# An antibody Fv against a Streptomyces immunity protein

The binder covers a surface of Immunity protein 8 of a Streptomyces polymorphic toxin system that comprises an exposed loop, the helix following it and the nearby N-terminus. Aromatic and aliphatic side chains lie there among many acidic ones. All structures and outcomes below reflect how a computational model sees the interface, and none is a laboratory measurement.

Target sequence: MRMNVISAVEALSDREYQRRVWIERDYPSGEYFDDFTLNVNILYDDTLVLEDPAATLGLILRSREEVEAMAQLASALNELFRGEGKEKADEEYVESPLWDVVVRSASVARRIMTGSG

Starting Fv: VH: QVHLVQSGSELKKPGASVKVSCKASGYTFTDYPIKWVRQAPGQGLEWMGWIDPKIGKPAYAQGFTGRFVFSLDTSVDTAFLEISSLKTEDTGIYYCATHYFGFRLFPGSPSSGREVWGRGTLVTVSS VL: QSVLTQPPSASGTPGQSVNISCSGSSSIIGNYNVYWYQQLPGTAPKLLIYRDNARPSGVPDRFSGSKSDTSASLAISGLRSEDEADYYCATLEYHLGRDLFGGGTKLTVL

Structure prediction before any mutation:
């Protein structure tokens, strides 16, 4: 599960990937699939790392720094859904003025979880 | 309510073709993938692949890359499975389904909407 | 042959408990959530358990799931004759969109 969380966070941090894969559906291989919904489902429903990041410490998350990074990403996404609603198309979320905070928060989480800058 | 309504039973001879339909309602058809699952008589569930209705692009499981074709008619929100050159081992029930990751799921989301299956279409191939 | 291995059959008497196992690799069961489906005779599969141990609305709490790194288990307590069905474990490989199904377990209630 940890690698699936890292992959979802990487997808949320990468505007070029979002445009190419989520919006244009230009998948890297014939069997590959991704969209915003898959990453929401991984982070909110399947792993609960955005619903209750502290409860995943010692299982999926490995430090309190990672817990705080996930809490910040959750705050950004919750603000997005509060402002835009939960039923919009991927393109509409990516074009939202609230999306920049999502991308930046995801970039911080990615750096902390992978140990890279 | 999300519903997938499949076409009725088919009785075919070897060498014929069959086209199973799967009509979607209750959601935006082009937003979510449709998967196909086969169940031979007395056997388990076998994932056949899926189709992305936004661009009409199918992906097939190994073993389903030849005689099996997924297609769509977005004007009537319908997915299709066509099987050509039918063999007796193609006998079985063919299900269409939405996928777990096809609907956005949040804390408190209705669990009944996580995955929706059609009732299945029995295809019988006998000489 | 299924990547997820289930016993082909299980049995119990009314009121007892039964467990149905699902074995696989850590790269599958350890890496993805486990789902359980109930298939009553002549019907489509119905989601019974998701996220290893969560129940959809309308599924009684006598159905429960558990998981380790290489195996999952469906437990049915207070067994009833209407529980006689086929049970499948499954996982989803996210970016492949691929469902991996166990071979199924036929539960008989004696």
């Amino acid at each position: 599960m940890r690698m699936n969380v890292i992959s979802a966070v990487e997808a949320l941090s990468d505007r070029e990937y979002q445009r190419r894969v989520w919006i244009e559906r230009d998948y890297p291989s014939g069997e590959y699939f991704d969209d915003f919904t898959l990453n929401v489902n991984i982070l909110y429903d399947d792993t609960l790392v955005l619903e209750d990041p502290a409860a995943t410490l010692g299982l999926i998350l490995r430090s309190r720094e990672e817990v705080e990074a996930m809490a910040q990403l959750a705050s950004a996404l919750n603000e997005l859904f509060r402002g835009e609603g939960k039923e919009k198309a991927d393109e509409e979320y990516v074009e939202s003025p609230l999306w920049d905070v999502v991308v930046r928060s995801a970039s911080v989480a990615r750096r902390i979880m992978t140990g890279s800058g | 309510q999300v519903h997938l309504v499949q076409s009725g039973s088919e009785l075919k001879k070897p060498g014929a073709s069959v086209k199973v339909s799967c009509k979607a309602s209750g959601y935006t058809f082009t937003d979510y993938p449709i998967k196909w699952v086969r169940q031979a008589p007395g056997q388990g569930l076998e994932w056949m692949g899926w189709i992305d209705p936004k661009i009409g692009k199918p992906a097939y499981a190994q073993g389903f890359t030849g005689r099996f074709v997924f297609s769509l008619d977005t004007s009537v929100d319908t997915a299709f499975l066509e099987i050509s050159s039918l063999k007796t081992e193609d006998t079985g029930i063919y299900y269409c389904a939405t996928h777990y990751f096809g609907f956005r799921l949040f804390p408190g989301s209705p669990s009944s909407g996580r995955e929706v299956w059609g009732r299945g279409t029995l295809v019988t191939v006998s000489s | 042959q299924s990547v997820l291995t289930q016993p082909p059959s299980a049995s119990g008497t009314p009121g007892q408990s039964v467990n149905i196992s699902c074995s696989g690799s850590s790269s599958i069961i350890g890496n993805y959530n486990v789902y359980w489906y109930q298939q009553l005779p002549g019907t489509a599969p119905k989601l019974l358990i998701y996220r290893d141990n969560a129940r959809p609305s309308g599924v009684p709490d006598r159905f429960s799931g558990s998981k380790s790194d290489t195996s999952a288990s469906l437990a049915i307590s207070g067994l009833r004759s209407e529980d006689e069905a086929d049970y499948y474990c499954a996982t989803l490989e996210y970016h492949l969109g691929r469902d991996l199904f166990g071979g199924g377990t036929k539960l008989t209630v004696l």

Numbering is sequential along each chain. Binder residues are marked VH or VL, and all others belong to the target. Each step mutates the template, meaning the best design so far, and is judged against it.

## The exposed loop and its surroundings

Step 1 is VH W50N + VL Y94R. VH Trp50 rests on target Phe33, while VL Tyr94 contacts Asn4, Leu38 and Ile42 and hydrogen-bonds to Asp46. One would expect this variant to bind far more weakly than the template, which is kept. The complex can no longer be modelled with confidence. Losing two aromatic rings from partly hydrophobic sites is a plausible cause, though their shares cannot be separated.

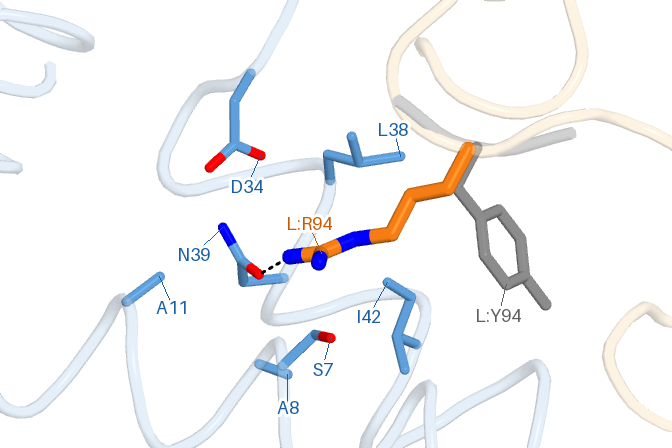
VL Y94R near target Leu38 and Ile42, with the old side chain in gray, the new one in orange and target residues in blue. Throughout, dashed lines are the polar contacts of just the one model drawn; the text counts only contacts that most of the models share.

Step 2 is VH D52N + F106L. VH Asp52 forms a salt bridge with Arg25, and VH Phe106 lies against Val40, Phe81 and Lys86. Carrying these mutations, the binder is improved in predicted binding and becomes the template. VH Asn52 meets target Phe33, VH Leu106 has no stable partner, and VH Lys54 pairs with Asp35. Shedding a negative charge may suit this acidic surface, but the contacts do not clearly explain the gain.

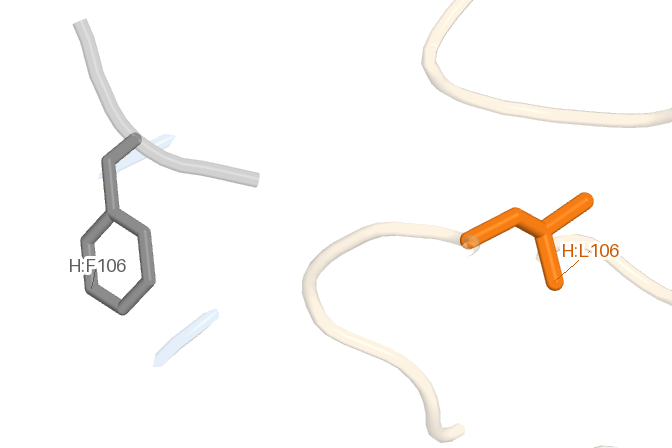
VH F106L, with the old binder laid onto the new pose and no target residue near enough to draw.

Step 3 is VL H95K + L96N. VL His95 contacts Tyr32, Asp34 and Leu38 and hydrogen-bonds to the backbone of target Phe33, while VL Leu96 lies against Glu31. Due to this pair, the modelled interaction is severely undermined, and the template stands. No reliable binding position emerges. The loop probably needs a close fit that a flexible lysine and a small amide cannot supply, despite its acidic residues.

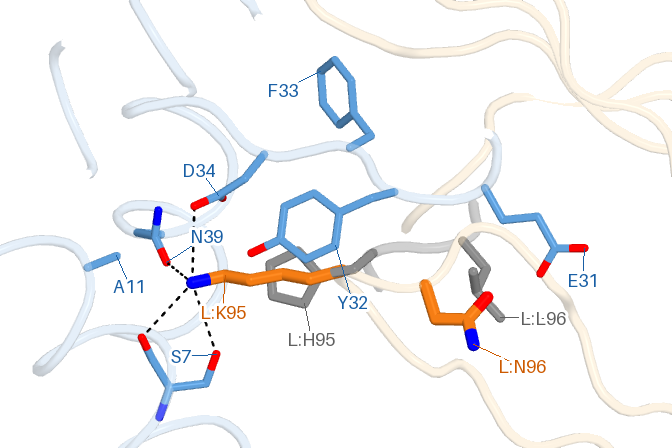
VL H95K + L96N beside target Glu31, Tyr32, Phe33 and Asp34.

Step 4 is VH I55R + VL G30A. VH Ile55 contacts Arg25 and Tyr27, and VL Gly30 grazes Met1. The pair renders the binder neither more nor less potent in predicted binding and is not adopted. VH Arg55 lies against Tyr27 and target Phe33, VL Ala30 still only grazes Met1, and the bridge from VH Lys54 to Asp35 disappears. These peripheral positions seem tolerant, or their effects cancel.

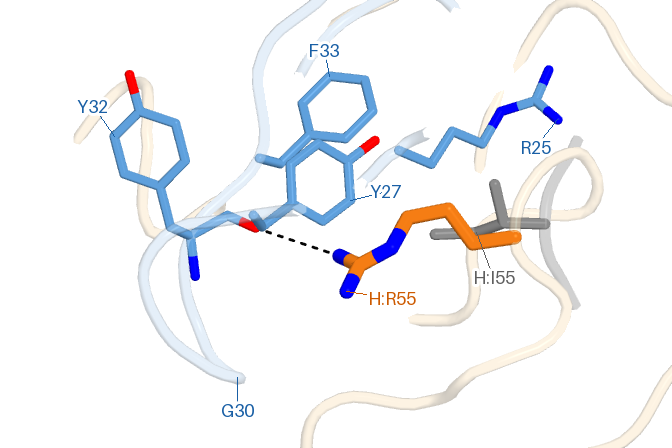
VH I55R with target Arg25, Tyr27 and Phe33.

## CDR-H3 along the central helix

Step 5 makes the change VH P33F + L105F + G108R, at three positions with no stable target contact in the template. The predicted effect is a tighter hold, and the variant becomes the template. VH Phe33 settles against target Phe33, VH Phe105 forms a backbone hydrogen bond to Asn41, and VH Arg108 brushes Glu51. VH Ala59 also reaches Glu31, although VL Tyr94 and His95 leave Leu38 and the Asp35 bridge is lost. Added aromatic surface and positive charge plausibly help, but no single mutation can be credited.

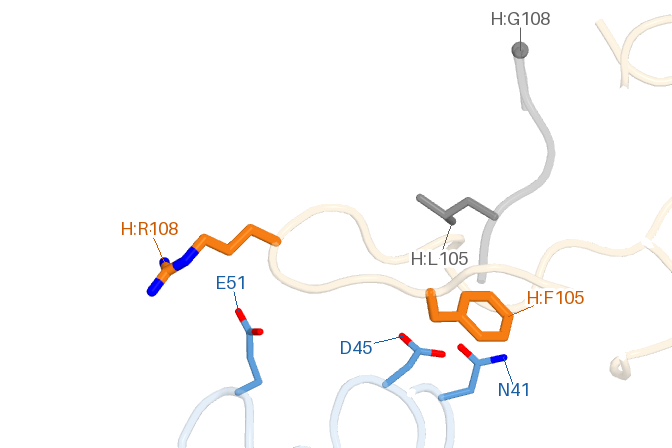
VH L105F + G108R near target Asn41, Asp45 and Glu51, with the old binder laid onto the new pose.

Step 6 is VH G102S + P107Q. VH Gly102 grazes Thr37, and VH Pro107 has no lasting contact. Against the template, the computed binding is stronger, so both mutations are carried forward. VH Ser102 lightly touches Asp35, Thr37 and Asn41, and VH Gln107 finds no regular partner. Such slight contacts explain little. Replacing a glycine and a proline alters the shapes a backbone prefers, which may seat the rest of CDR-H3 better.

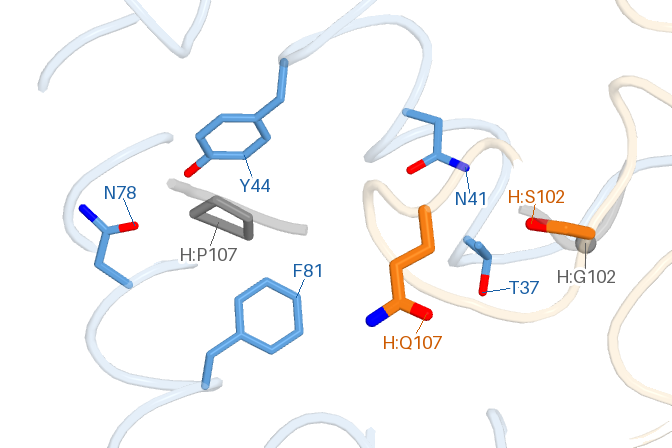
VH G102S + P107Q with target Thr37, Asn41, Tyr44 and Phe81.

Step 7 is VH K54D + R104H. VH Lys54 sits at the margin of Arg25, and VH Arg104 forms a salt bridge with Glu87. One would expect the variant to bind more weakly, and it is set aside. VH Asp54 now pairs with Arg25 and VH Arg114 with Asp46, but VH His104 only skims Thr37 and Asn41. The new bridges apparently do not repay the loss of the Glu87 pairing or of positive charge overall.

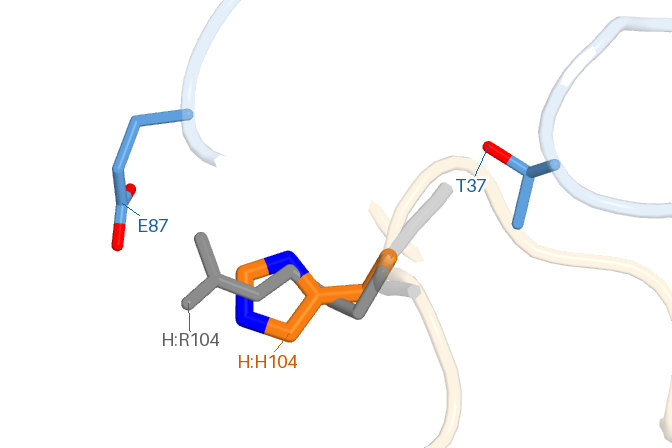
VH R104H with target Thr37 and Glu87.

Step 8 is VH F101Y + S102R + L106Y. VH Phe101 contacts target Phe33 and Leu38, and VH Ser102 lies lightly at the start of the helix. VH Leu106 now rests on Val40, Asn41 and Tyr44, with a backbone hydrogen bond to Asn41. Carrying the three mutations, the binder is impaired in predicted binding, so the template remains. VH Tyr101 loses its partners, VH Arg102 bonds to Asn41 through its backbone, and VH Tyr106 moves to Lys86. The Glu87 bridge also breaks, suggesting that the bulkier side chains displace CDR-H3.

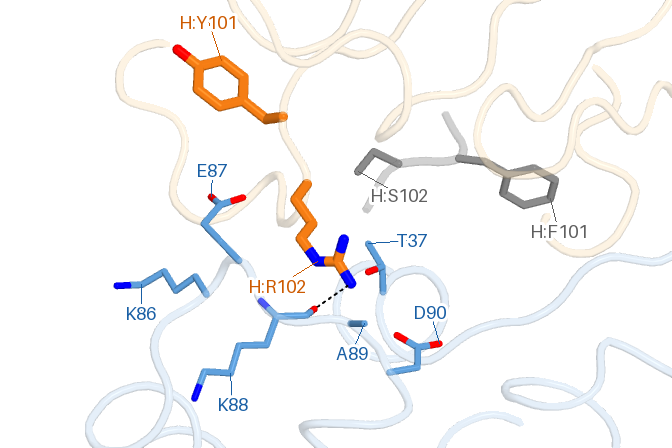
VH S102R + F101Y near target Thr37, Lys86 and Glu87, with the old binder laid onto the new pose.

## The helix flanks and the N-terminus

Step 9 is VH L106I + VL Y94H. VH Leu106 holds its site by Val40, Asn41 and Tyr44, while VL Tyr94 spans Met1, Asn4, Ile42 and Asp46. Due to these mutations, the predicted interaction is greatly undermined, and both are dropped. The model cannot place the binder with confidence. This echoes step 1 and suggests a need for VL Tyr94, although isoleucine's branch near the backbone could also disturb CDR-H3.

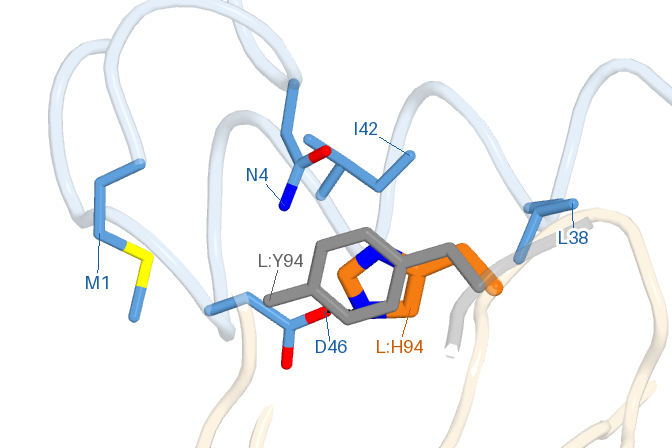
VL Y94H among target Met1, Asn4, Leu38, Ile42 and Asp46.

Step 10 is VH F33M + VL N31R. VH Phe33 contacts target Phe33, and VL Asn31 hydrogen-bonds with Met1 and Asn4. The pair renders the binder much less potent in predicted binding and is discarded. VL Arg31 still bonds to both residues, but VH Met33 has no stable contact and VH Tyr100 leaves Leu38. The lost ring-to-ring contact is the likelier cause, though it is not tested alone.

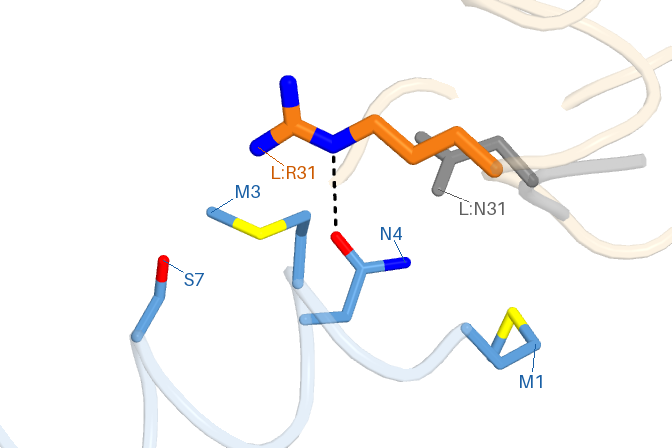
VL N31R with target Met1, Met3, Asn4 and Ser7.

Step 11 makes the change VH F105H + R108Y. In this template VH Phe105 nestles among Phe36, Thr37, Val40, Phe81, Lys86 and Tyr93. VH Arg108 bonds to the Asn41 backbone and forms salt bridges with Asp45 and Asp46. The predicted hold is looser, and the template is retained. VH His105 hydrogen-bonds to Thr37 and the Lys86 backbone but loses Phe36 and Phe81, while VH Tyr108 disengages. A polar ring probably suits the hydrophobic pocket less well, and tyrosine offers the aspartates no countercharge.

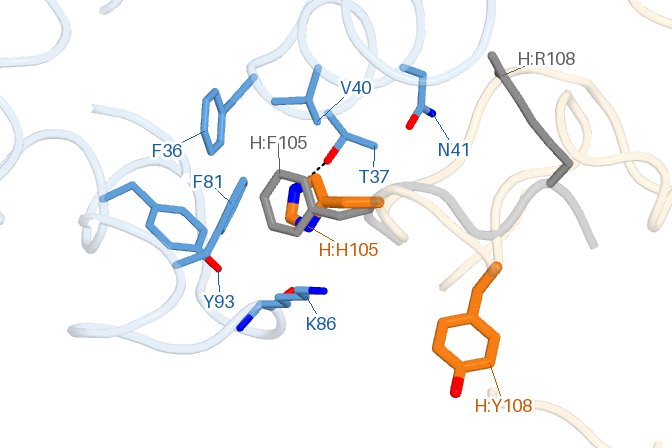
VH F105H + R108Y with target Phe36, Thr37, Val40, Asn41, Phe81 and Tyr93.

Step 12 is VH Y100L + R114L + VL N33G. VH Tyr100 contacts Leu38 and hydrogen-bonds to Asp46, VH Arg114 pairs with Asp45, and VL Asn33 bonds to the Asp46 backbone. Against the template, the computed binding is far weaker, and the variant is rejected. Neither leucine engages the target, and VL Gly33 only brushes Met1. The binder shifts, bringing VH Arg104 to the aspartates and pulling VH Phe101 and Phe103 off target Phe33. The original polar contacts probably help position the whole Fv.

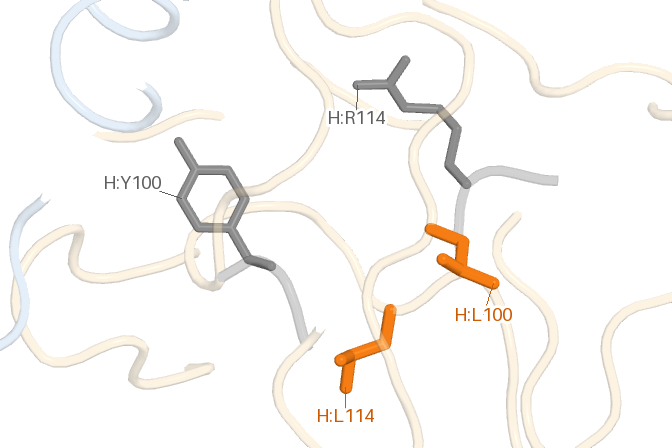
VH Y100L + R114L, with the old binder laid onto the new pose and no target residue within drawing range.

## Contacts around target Phe33

Step 13 is VH F101P + VL L96R. VH Phe101 lies against target Phe33 and Leu38, and VL Leu96 against Glu31. One would expect much weaker binding, so the template is unchanged. VH Pro101 merely skims Thr37 and Asn41, and VL Arg96 forms no salt bridge with Glu31. VH Phe103 leaves target Phe33, and VH Phe105 loses Phe36 and Thr37. Proline may both remove a useful ring and distort CDR-H3.

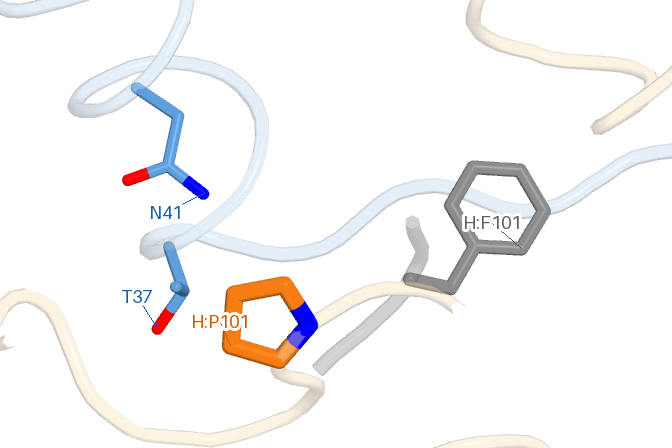
VH F101P near target Thr37 and Asn41, with the old binder laid onto the new pose.

Step 14 is VH F103I + R114T. VH Phe103 contacts target Phe33, and VH Arg114 pairs with Asp45. Carrying both mutations, the binder is heavily impaired in predicted binding and is not kept. VH Ile103 makes only a backbone hydrogen bond to Thr37, and VH Thr114 has no stable partner. VH Tyr100 also loses Leu38 and its bond to Asp46. Removing an aromatic contact and a salt bridge together seems to loosen their neighbors.

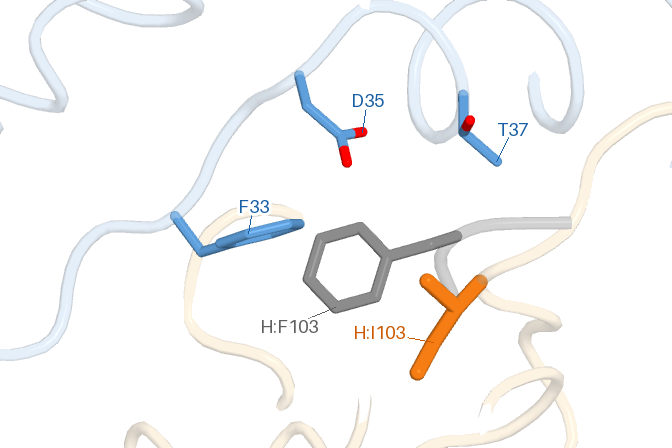
VH F103I with target Phe33, Asp35 and Thr37.

Step 15 is VH N52L + VL N31L. VH Asn52 now only grazes target Phe33, while VL Asn31 bonds with Met1 and Asn4. Due to this pair, the modelled interaction is sharply undermined, and the template stands. VL Leu31 retains Asn4 but loses the bond to Met1. VH Leu52 and Ile55 move onto target Phe33, while VH Phe101 leaves it and VH Tyr100 loses Leu38 and its packing on Asp46. New contacts at the rim may come at the expense of more central ones.

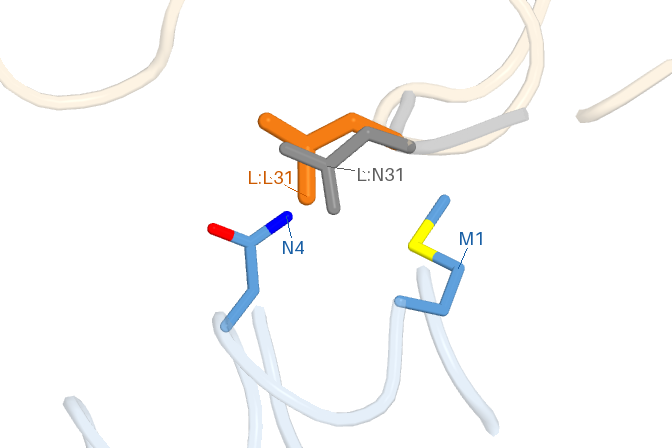
VL N31L with target Met1 and Asn4.

## The assembled interface

The best design is the template from step 6, carrying VH P33F + D52N + G102S + L105F + F106L + P107Q + G108R with VL unchanged. Its interface is modelled with confidence, and it is predicted to bind far better than the starting Fv.

Final Fv: VH: QVHLVQSGSELKKPGASVKVSCKASGYTFTDYFIKWVRQAPGQGLEWMGWINPKIGKPAYAQGFTGRFVFSLDTSVDTAFLEISSLKTEDTGIYYCATHYFSFRFLQRSPSSGREVWGRGTLVTVSS VL: QSVLTQPPSASGTPGQSVNISCSGSSSIIGNYNVYWYQQLPGTAPKLLIYRDNARPSGVPDRFSGSKSDTSASLAISGLRSEDEADYYCATLEYHLGRDLFGGGTKLTVL

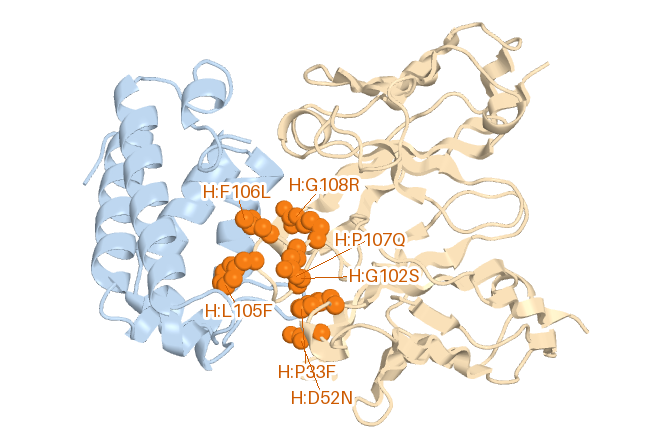
The final complex, with the target in pale blue, the binder in pale orange and side chains that differ from the start as orange spheres.

## What the target asks of a binder

Because mutations were always combined, preferences at single positions are inferences. The predictions favor phenylalanines at VH 33, 101 and 103 around target Phe33, and another at VH 105 in the pocket lined by Phe36, Val40, Phe81 and Tyr93. Leucine at VH 106 suits the adjoining helix face, supported by serine at VH 102 and glutamine at VH 107.

For the acidic sites, they favor arginines at VH 108 and 114 by Asp45 and Asp46, an arginine at VH 104 by Glu87, and the hydrogen bonds of VH Tyr100 and VL Asn33. VL Asn31, Tyr94, His95 and Leu96 are best preserved along the N-terminus and the exposed loop.

The predictions disfavor replacing the central aromatic rings, crowding CDR-H3 or placing proline at VH 101. They also disfavor trading a well-fitted side chain for a charged one merely because an opposite charge lies nearby.